The target is the GGDEF domain of the cyclic di-GMP phosphodiesterase NbdA from Pseudomonas aeruginosa.

Target sequence: KGLAVMFLDLDHFKRINDSLGHDSGDQLLKIVSERIRSVLRDSDVVARFAGDEFCVLADLTQDHEAHILSQRLMQKMKEPIALDGRTLVMTASVGVSLYPNDGEQCEELLKNAGLALHQSKACGRNNAQFFSR

Starting antibody Fv, numbered sequentially along each chain: VH: QVQLVQSGAEVKKPGASVKVSCKASGYTFTNYDINWMRQAPGQGLEWMGWIIPKYDDPTYADKFQGRVTFTLDTSISTAYMELSRLRSDDTAVYYCARAEDDDEPPGDLAIWGQGTLVTVSS VL: DVVMTQSPLSLPVTLGQPASISCRSSQSLVNNSDYNALHWYLQKPGQSPQLLIYEASNRFSGVPDRFSGSGSGTDFTLKISRVEAEDVGVYYCMQSLNGLITFGQGTKLEIK

The two are predicted to dock like this:
């Protein structure tokens, strides 16, 4: 059985947070966390790493499920957010590594998902990248 | 406040190696990639590659693959570029740079080091 | 590799007159967020390059409003509405699409 490790970052979160104030940024992160959980199954795990970065662990029964999940996550993030009487639209960047092809150890999978996330941002954000050598 | 400060000028002979340092201050070192460029006298800018400090993961431009190595010392917020098997056409000013305010990969390289002249001569 | 071609390579200008520099890429620079990954730099004599324009048309903080950038896809232009003595130097366009960076050859602006 396979496993996907996904890192998700909110695009331009620092800029948004600076323009809206600290309390609004925390509320935004809470909304985002709830959205991520709404896309996941009970067997999937989400954890917040630092600031606006989230890690998702998802069990795979078929290889294409990781692509579907990443697209669902990104689409969910694009839904307008009502915050302090305003409507915000934002996007997310996603990096994915797949057990066992992209690593058999936790450290390697996390690093490779992070590298894929970095490539997502290098490509202009608002996309999902799968790790490749 | 945000600064990249590079090591001083060096004179090397062909066949030697050079290691240029780039010390970062005023920000969280691991949040931004460090890009390396060079500029031969009277010539344009040439990208050499980047390193992702968070993962200690370099990417090298094809022209430099096999001769250049990027390393880090995160305890002192410093990046290094080492170029080996130097030739006279490696004479150049070498620069490090990072992007503006986003904690993300290369785009608008807004913060540059002051440059390090490396002269390769017999 | 994305090839960046600047023209002209040498640009003598009379003080107070406009200047225009062209940059062309071998492929579209529109990224996944529909922004152009194209940036403009000025390297004054004896100095490090400094960012002028990012994402084709946005002036970087502290850059005078006489500098403007335009264009999309493969063709980009930097304009200086009235050249001042402090604008002397070499102008570079730079692409950063997909994390790989390429500079144009440079355009040397001089006061004639």
């Amino acid at each position: 059985k396979g496993l996907a490790v996904m890192f998700l970052d909110l695009d331009h979160f620092k800029r948004i947070n600076d323009s809206l104030g600290h309390d609004s940024g925390d509320q935004l992160l809470k909304i985002v966390s709830e959205r991520i959980r709404s896309v996941l199954r009970d067997s999937d795990v989400v954890a917040r790493f630092a600031g606006d970065e989230f890690c998702v662990l998802a069990d795979l029964t078929q290889d294409h499920e990781a692509h579907i999940l990443s697209q669902r996550l990104m689409q969910k993030m694009k839904e307008p957010i009502a915050l302090d009487g305003r409507t915000l639209v934002m996007t997310a960047s996603v990096g994915v590594s797949l057990y066992p092809n992209d690593g058999e150890q936790c450290e390697e999978l996390l690093k490779n998902a992070g590298l894929a996330l970095h490539q997502s941002k290098a490509c202009g954000r608002n996309n999902a990248q799968f790790f490749s050598r | 406040q945000v600064q990249l400060v590079q090591s001083g000028a060096e004179v090397k002979k062909p066949g030697a190696s050079v290691k240029v340092s780039c010390k970062a201050s005023g920000y969280t070192f691991t949040n931004y990639d460090i890009n390396w460029m060079r500029q031969a006298p009277g010539q344009g800018l040439e990208w050499m590659g980047w390193i992702i400090p968070k993962y200690d993961d370099p990417t090298y431009a094809d022209k430099f693959q096999g001769r250049v190595t990027f390393t880090l010392d995160t305890s002192i917020s410093t990046a290094y570029m080492e170029l080996s098997r130097l030739r006279s056409d490696d004479t150049a000013v070498y620069y490090c740079a990072r992007a503006e305010d986003d904690d993300e990969p290369p785009g608008d390289l807004a913060i540059w080091g002051q440059g390090t002249l490396v002269t390769v001569s017999s | 590799d994305v090839v960046m071609t600047q023209s002209p390579l040498s640009l003598p200008v009379t003080l107070g007159q406009p200047a225009s520099i062209s940059c062309r890429s071998s492929q579209s620079l529109v990224n996944n967020s529909d922004y152009n990954a194209l940036h403009w730099y000025l390297q004054k004599p004896g100095q490090s390059p400094q960012l002028l324009i990012y994402e084709a048309s946005n002036r970087f903080s502290g850059v005078p409003d006489r500098f403007s950038g335009s264009g999309s896809g493969t063709d980009f232009t930097l304009k200086i509405s009235r050249v001042e003595a402090e604008d002397v130097g070499v102008y570079y366009c730079m692409q950063s699409l997909n994390g790989l960076i390429t500079f144009g050859q440079g355009t040397k602006l001089e006061i004639k």

All structures and binding changes here are computed, not measured, and reflect how a structure prediction model rates each variant's interface.

## VH 33 and 102

What happens on changing VH aspartate 33 to valine and VH aspartate 102 to glutamate?

Prediction: Predicted affinity decreases, so the starting design remains the parent sequence. VH Asp33 in CDR-H1 hydrogen-bonds to target His118 and rests against it, whereas valine cannot form that bond and only grazes the ring. The pose shifts, and VH Trp50 and Pro105 also lose this histidine. VH 102 has no steady contact either way, making valine the likelier cause.

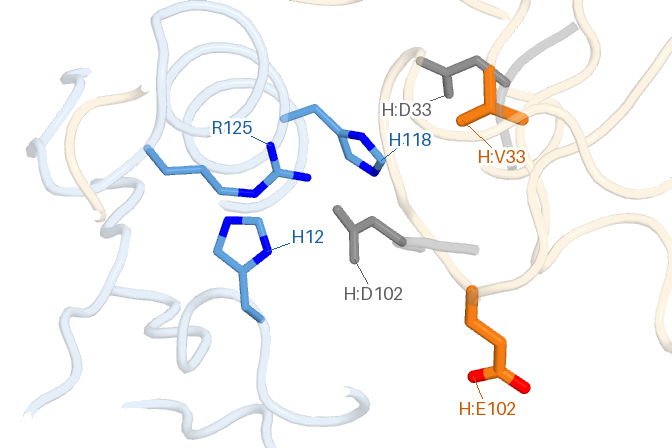
VH aspartate 33 to valine and aspartate 102 to glutamate, with old side chains gray, new ones orange, and target His12, His118 and Arg125 blue. The close-ups each come from a single predicted structure, whose polar contacts are dashed; the discussion ignores those that don't recur across predictions.

## VH 102 and 104

What about VH aspartate 102 to threonine with VH glutamate 104 to glutamine?

Prediction: Predicted binding is essentially unchanged, and neither substitution is kept. Neutral VH Gln104 gives up the salt bridge to target Arg125, while VH Thr102 brushes target Lys14 and Arg125. A new salt bridge from VH Asp101 to target Arg15 may compensate.

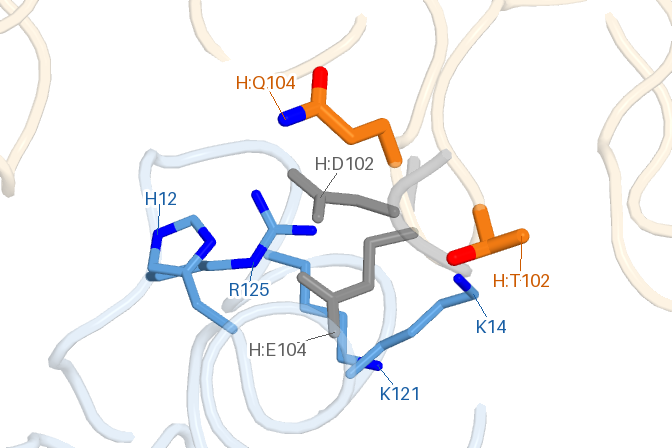
VH aspartate 102 to threonine and glutamate 104 to glutamine, with target His12, Lys14, Lys121 and Arg125.

## VH 102 and VL 31

How does VH aspartate 102 to glutamate fare alongside VL asparagine 31 to aspartate?

Prediction: The calculation has no clear preference, and the parent sequence stays. VL Asp31 in CDR-L1 still lies against target Gly124 and adds a hydrogen bond to target His12. However, the pose shifts and neighboring VL residues lose hydrogen bonds to the target backbone at Cys123 and Gly124, suggesting an even trade.

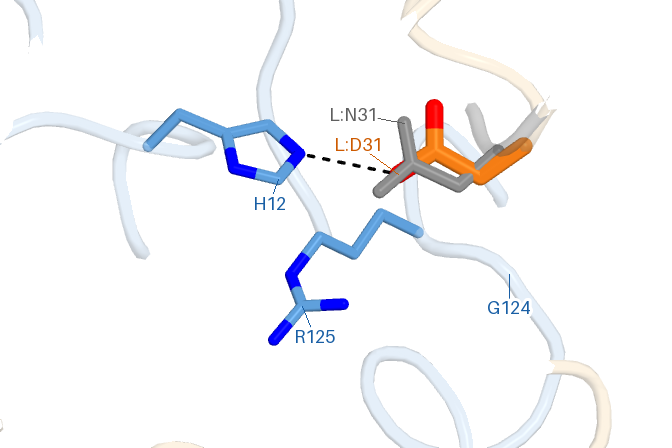
VL asparagine 31 to aspartate, with the old binder overlaid on the new pose beside target His12, Gly124 and Arg125.

## VL 37 and 101

What follows from VL alanine 37 to serine and VL isoleucine 101 to leucine?

Prediction: Expected affinity is about the same, and both are set aside. Neither position steadily touches the target, before or after. Elsewhere, VH Asp101 gains salt bridges to target Arg15 and Arg125, while VL Asn98 loses its packing against target Cys123.

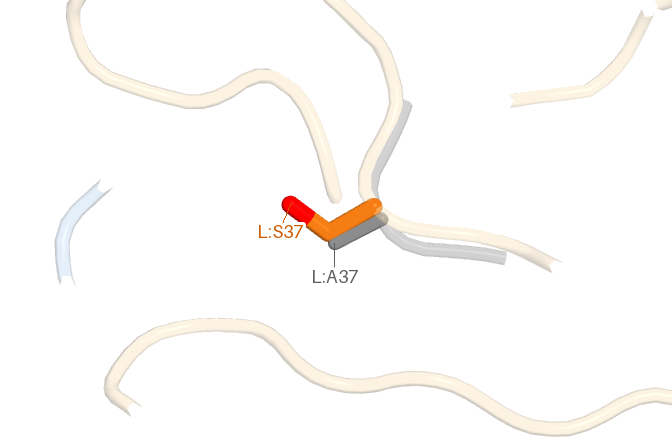
VL alanine 37 to serine, with no target residue close enough to draw.

## VH 32 and VL 32

What is the effect of VH tyrosine 32 to serine with VL asparagine 32 to threonine?

Prediction: Predicted binding is slightly improved, and this mutant becomes the parent sequence. VL Thr32 retains asparagine's contacts with target Cys123 and Asn127, and adds hydrogen bonds to Asn127 and the target backbone at Gly124 and Arg125. A short hydroxyl side chain seems well suited to this loop's polar backbone. VH 32 makes no steady contact, so threonine is the more plausible contributor, though it is not tested alone.

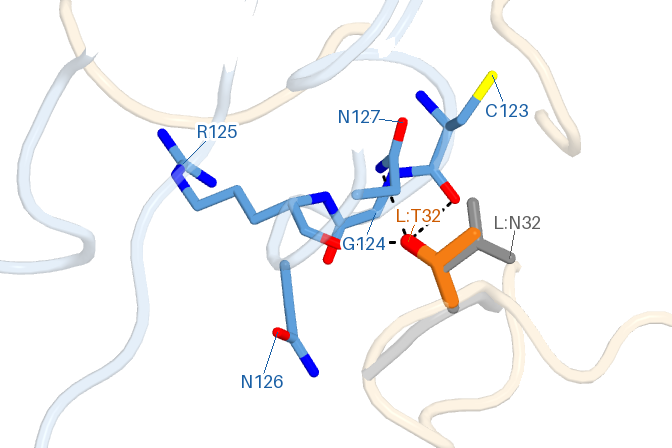
VL asparagine 32 to threonine, beside the target segment from Cys123 to Asn127.

## VH 104 and VL 32

What if VH glutamate 104 to aspartate accompanies the reversal, VL threonine 32 to asparagine?

Prediction: Predicted affinity holds roughly level, and the parent sequence is retained. VL Asn32 has a sparser hydrogen-bond network with the target loop. Meanwhile, VH Asp104 forms a salt bridge with target Arg125, which glutamate scarcely reaches in the parent sequence. The two effects may cancel.

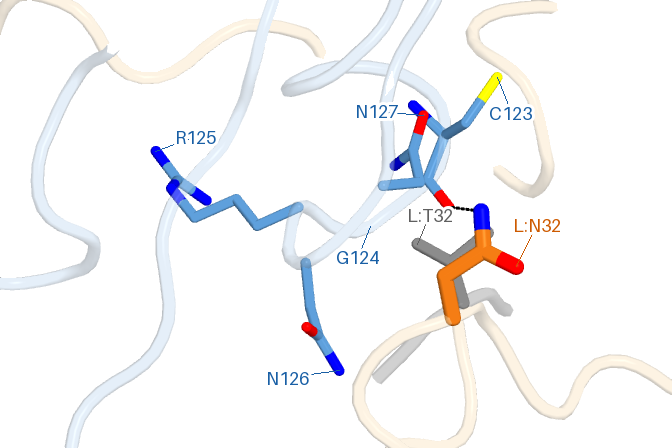
VL threonine 32 to asparagine, with target Cys123 through Asn127.

## VH 106 and VL 32

How does VH proline 106 to tyrosine combine with VL threonine 32 to asparagine?

Prediction: This mutant is expected to be a weaker binder and is dropped. VH Tyr106 presses against target His118, Lys121 and Ala122, where proline has no steady contact, but VL Asn32 now holds only target Cys123. The added aromatic bulk apparently fails to make up for the looser hold on the loop.

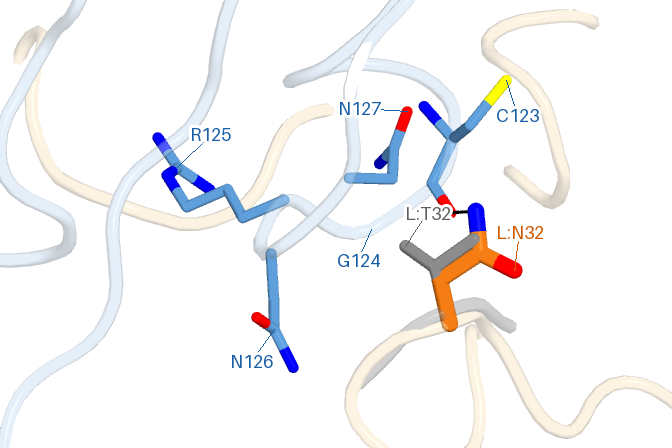
VL threonine 32 to asparagine, shown against target residues Cys123 to Asn127.

## VH 58 and VL 31

What comes of VH proline 58 to alanine plus VL asparagine 31 to serine?

Prediction: The pair is disfavored by the calculation and is not kept. VL Ser31 gains a hydrogen bond to the backbone of target Gly124, but neighboring VL Thr32 loses its bonds and packing with target Cys123, which may matter more. VH 58 has no steady target contact, so any effect there is probably indirect.

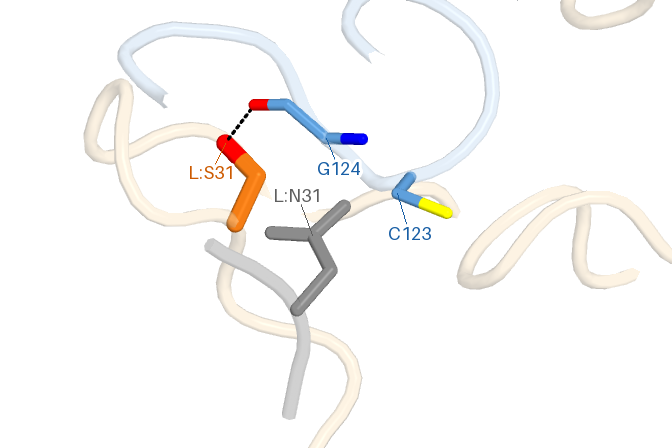
VL asparagine 31 to serine, with target Cys123 and Gly124.

## VH 103 and 104

How does the design respond to VH aspartate 103 to glutamine and VH glutamate 104 to histidine?

Prediction: Predicted affinity decreases sharply, and the mutant is discarded. VH Gln103 hydrogen-bonds to target Asp52 and the backbone of target His12 and Phe13, while VH His104 engages target Arg15. But VL Asn31 loses target Gly124, and VL Thr32 loses its bonds to target Cys123. Removing both acids seems to draw CDR-H3 toward another patch at the expense of CDR-L1.

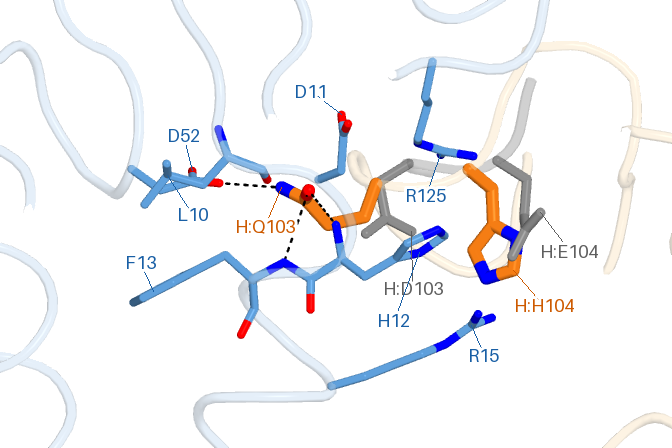
VH aspartate 103 to glutamine and glutamate 104 to histidine, with target residues including His12, Phe13, Arg15, Asp52 and Arg125.

## VL 32 and 99

What results from VL threonine 32 to glutamine and VL glycine 99 to tyrosine?

Prediction: A much weaker binder is expected, so the parent sequence stands. The longer VL Gln32 keeps only a backbone bond and packing with target Cys123. In CDR-L3, VL Tyr99 sets a ring against target His118 and Ala122, where glycine just skims Ala122. Lost hydrogen bonds and crowding could both contribute.

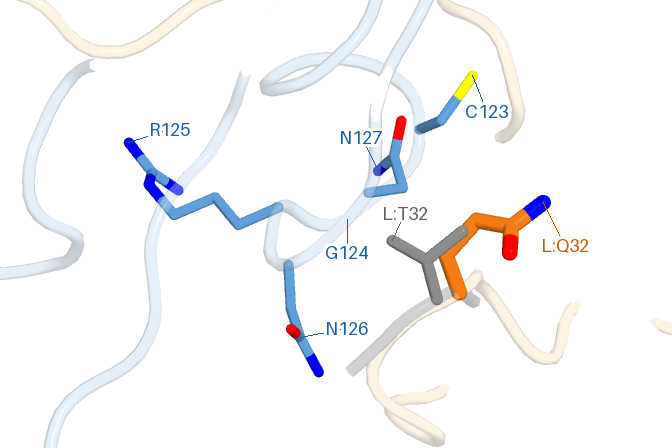
VL threonine 32 to glutamine, with target Cys123 through Asn127.

## VH 55 and VL 31

What about VH tyrosine 55 to phenylalanine with VL asparagine 31 to serine?

Prediction: Predicted binding is about unchanged, and neither is adopted. VH Phe55 covers target Lys111, Gly114 and Leu115 as tyrosine does, suggesting that the ring matters more than its hydroxyl. VL Ser31 loosens contact with target Gly124, which VL Tyr35 picks up.

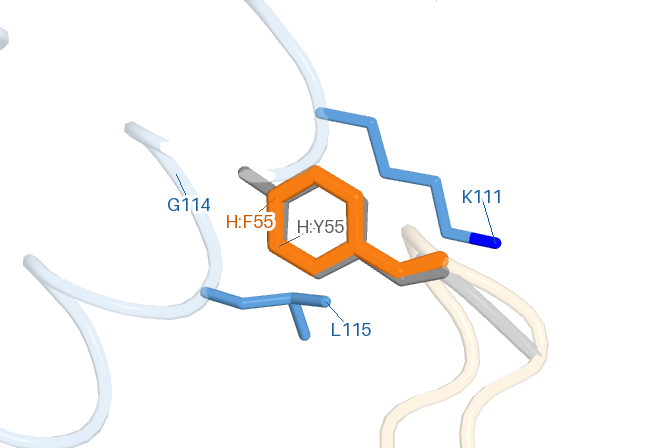
VH tyrosine 55 to phenylalanine, with target Lys111, Gly114 and Leu115.

## VH 57 and 106

What happens with VH aspartate 57 to tyrosine and VH proline 106 to alanine?

Prediction: Predicted affinity increases, and both substitutions enter the parent sequence. VH 57 in CDR-H2 still meets target Leu115, and an aromatic ring probably suits that nonpolar side chain better than a carboxylate. VH Ala106 gains contact with target Ala122. VH Asp103 also forms a salt bridge with target Lys121, despite approaching the like-charged target Asp9. Neither substitution can be credited alone.

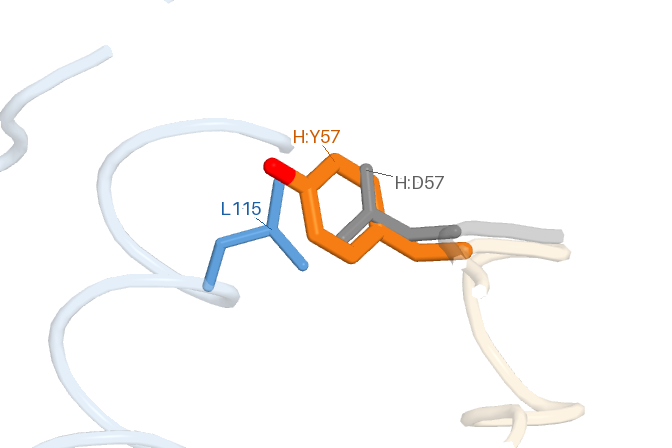
VH aspartate 57 to tyrosine, with target Leu115.

## VL 37 and 101 revisited

What do VL alanine 37 to serine and VL isoleucine 101 to leucine do in this background?

Prediction: Computed binding again stays about level, and both are left out. Neither position engages the target, and no contacts change elsewhere, as is plausible for conservative substitutions outside the contact surface.

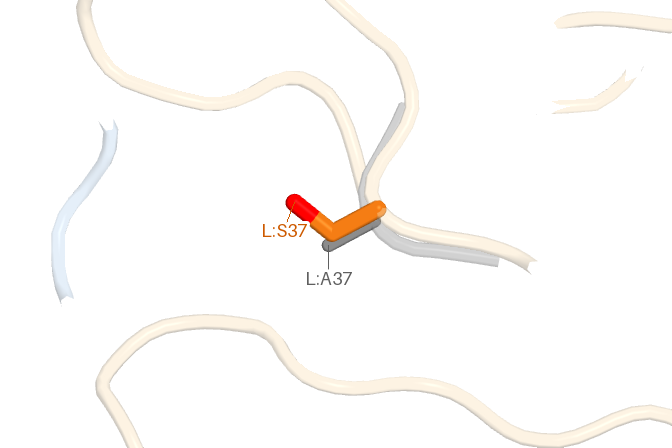
VL alanine 37 to serine, with no target residue near enough to show.

## VL 32 and 98

How do VL threonine 32 to valine and VL asparagine 98 to methionine fare?

Prediction: They are expected to reduce affinity and are not retained. Valine resembles threonine in shape but lacks its hydroxyl, and it touches target Gly124 and Asn127 without hydrogen bonds. VL Met98 exchanges a backbone bond to target Ala122 for one to target Gln119. This suggests that shape alone is insufficient at VL 32, although methionine may share the blame.

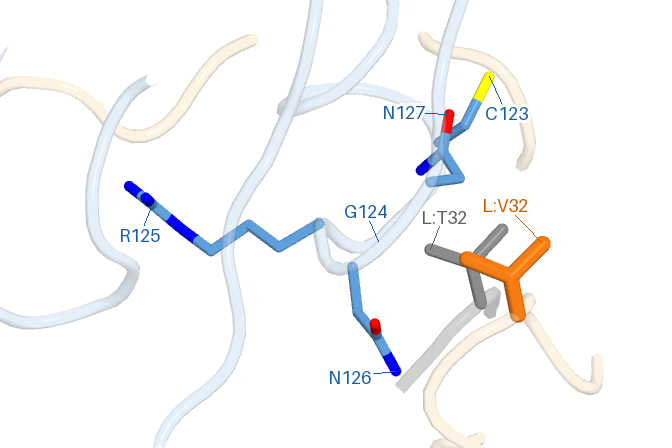
VL threonine 32 to valine, with target Cys123 through Asn127.

## VH 50 and 106

What follows from VH tryptophan 50 to serine and VH alanine 106 to isoleucine?

Prediction: Expected affinity hardly moves, and the parent sequence stays. VH Ser50 loses target His118, VH Ile106 loses target Ala122, and VH Asp103 loses its salt bridge to target Lys121. Relief of the repulsion near target Asp9 and a new hydrogen bond from VH Glu104 to target His12 may offset these losses.

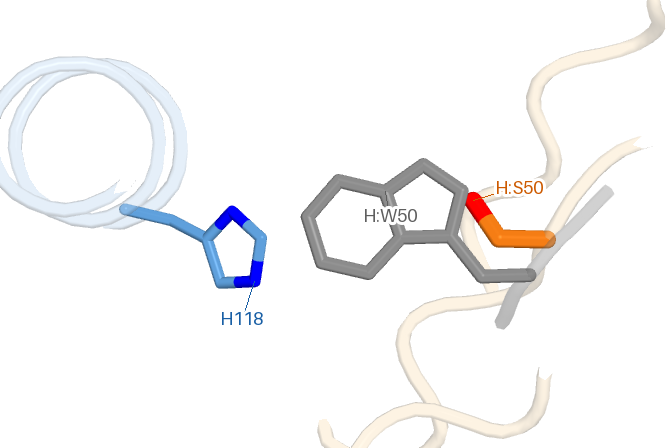
VH tryptophan 50 to serine, with target His118.

## VH 50 and VL 31

What is the effect of VH tryptophan 50 to histidine with VL asparagine 31 to glutamine?

Prediction: Predicted binding is reduced, and both are dropped. VH His50 makes only glancing contact with target His118, while VL Gln31 stays against target Gly124. The salt bridge from VH Asp103 to target Lys121 disappears. The previous mutant tolerates similar losses, so the contacts do not fully explain this result.

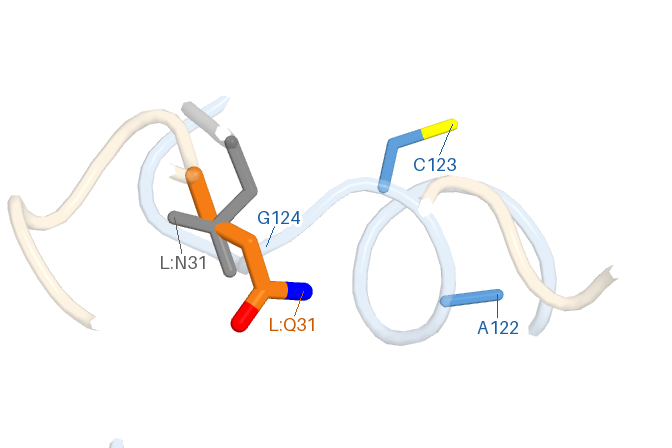
VL asparagine 31 to glutamine, with target Ala122, Cys123 and Gly124.

## VL 32 and 99 revisited

What comes of VL threonine 32 to leucine and VL glycine 99 to valine?

Prediction: The calculation disfavors this mutant, leaving the parent sequence in place. VL Leu32 keeps the backbone bond to target Cys123 and packing with target Cys123 and Asn127, but its side chain cannot hydrogen-bond. VL Val99 merely brushes target Gln119, and adjacent VL Asn98 loses its backbone bond to target Ala122. Both loops thus give up polar contacts, a likely cause.

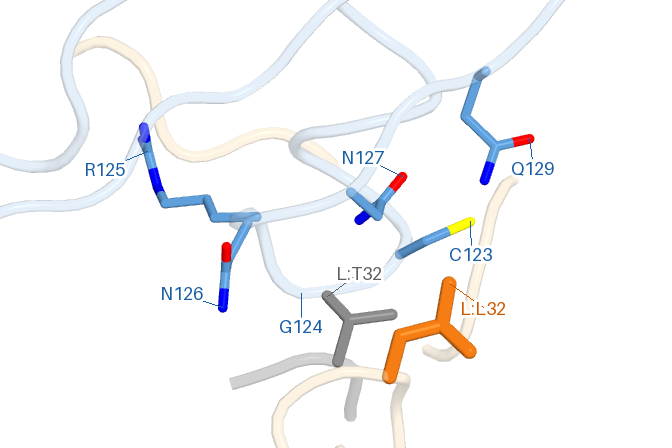
VL threonine 32 to leucine, with target Cys123 through Asn127 and Gln129.

## VH 31 and 50

How does VH asparagine 31 to glycine combine with VH tryptophan 50 to methionine?

Prediction: The pair is slightly favored by the calculation and joins the parent sequence. VH 31 has no steady contact in either form, and VH Met50 touches target His118 more lightly than tryptophan does. VL Thr32 gains packing against target Gly124, but contacts at the substituted positions do not explain the improvement.

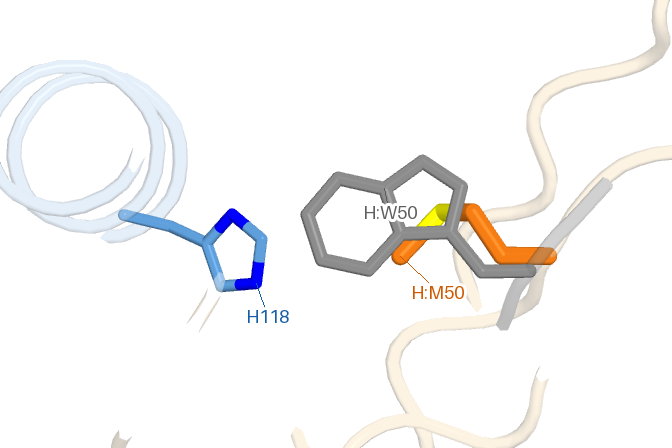
VH tryptophan 50 to methionine, with target His118.

## VL 31 and 98

What happens on changing VL asparagine 31 to phenylalanine and VL asparagine 98 to isoleucine?

Prediction: Predicted binding is greatly reduced, and the mutant is rejected. In the parent sequence, VL Asn31 lies against target Gly124, and the VL Asn98 backbone bonds to target Gln119 and Ala122. The mutant cannot be placed reliably on the target, so its contacts are unknown. Larger nonpolar side chains may disturb this close fit.

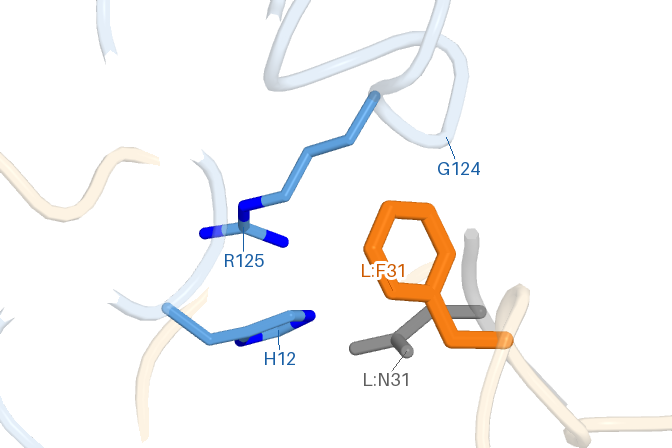
VL asparagine 31 to phenylalanine, with the old binder overlaid on the new pose beside target His12, Gly124 and Arg125.

## What the predictions favor

The best design carries VH asparagine 31 to glycine, tyrosine 32 to serine, tryptophan 50 to methionine, aspartate 57 to tyrosine and proline 106 to alanine, plus VL asparagine 32 to threonine. It is expected to be a much stronger binder than the starting design, and its interface is modelled with confidence.

Final sequence: VH: QVQLVQSGAEVKKPGASVKVSCKASGYTFTGSDINWMRQAPGQGLEWMGMIIPKYDYPTYADKFQGRVTFTLDTSISTAYMELSRLRSDDTAVYYCARAEDDDEPAGDLAIWGQGTLVTVSS VL: DVVMTQSPLSLPVTLGQPASISCRSSQSLVNTSDYNALHWYLQKPGQSPQLLIYEASNRFSGVPDRFSGSGSGTDFTLKISRVEAEDVGVYYCMQSLNGLITFGQGTKLEIK

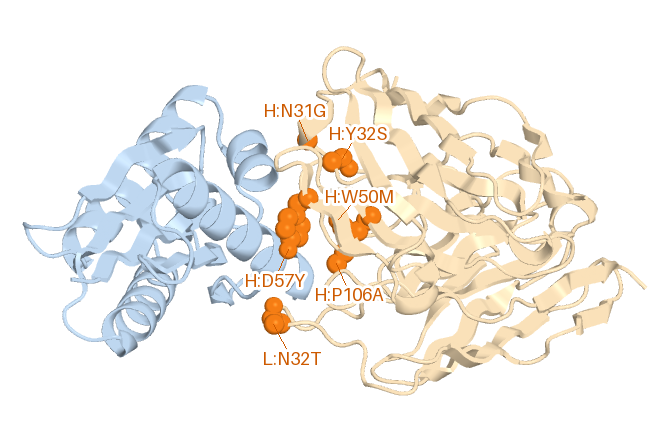
The final complex, with the target pale blue, the binder pale orange and side chains that differ from the start as orange spheres.

On the target stretch from Ala122 to Asn127, the predictions favor compact polar residues that hydrogen-bond to the backbone. VL Thr32 is central, supported by VL Asn31, Ser33 and Asn98.

Along the target helix, they favor aromatic rings at VH 55 and 57 around target Leu115, and a hydrogen-bonding VH Asp33 beside VH Ile52 at target His118. Small VH Pro105 and Ala106 fit against target Ala122, while tryptophan at VH 50 appears dispensable. Acidic VH Asp103 and Glu104 complement target Lys121 and Arg125.

The predictions disfavor mutants with nonpolar or longer side chains at VL 32, nonpolar replacements at VL 98, added bulk at VL 99, valine at VH 33, or neither acid at VH 103 and 104. Each was tested in a pair, so individual effects remain inferences. Above all, the predictions favor adding contacts while preserving the VL hydrogen bonds around target Cys123.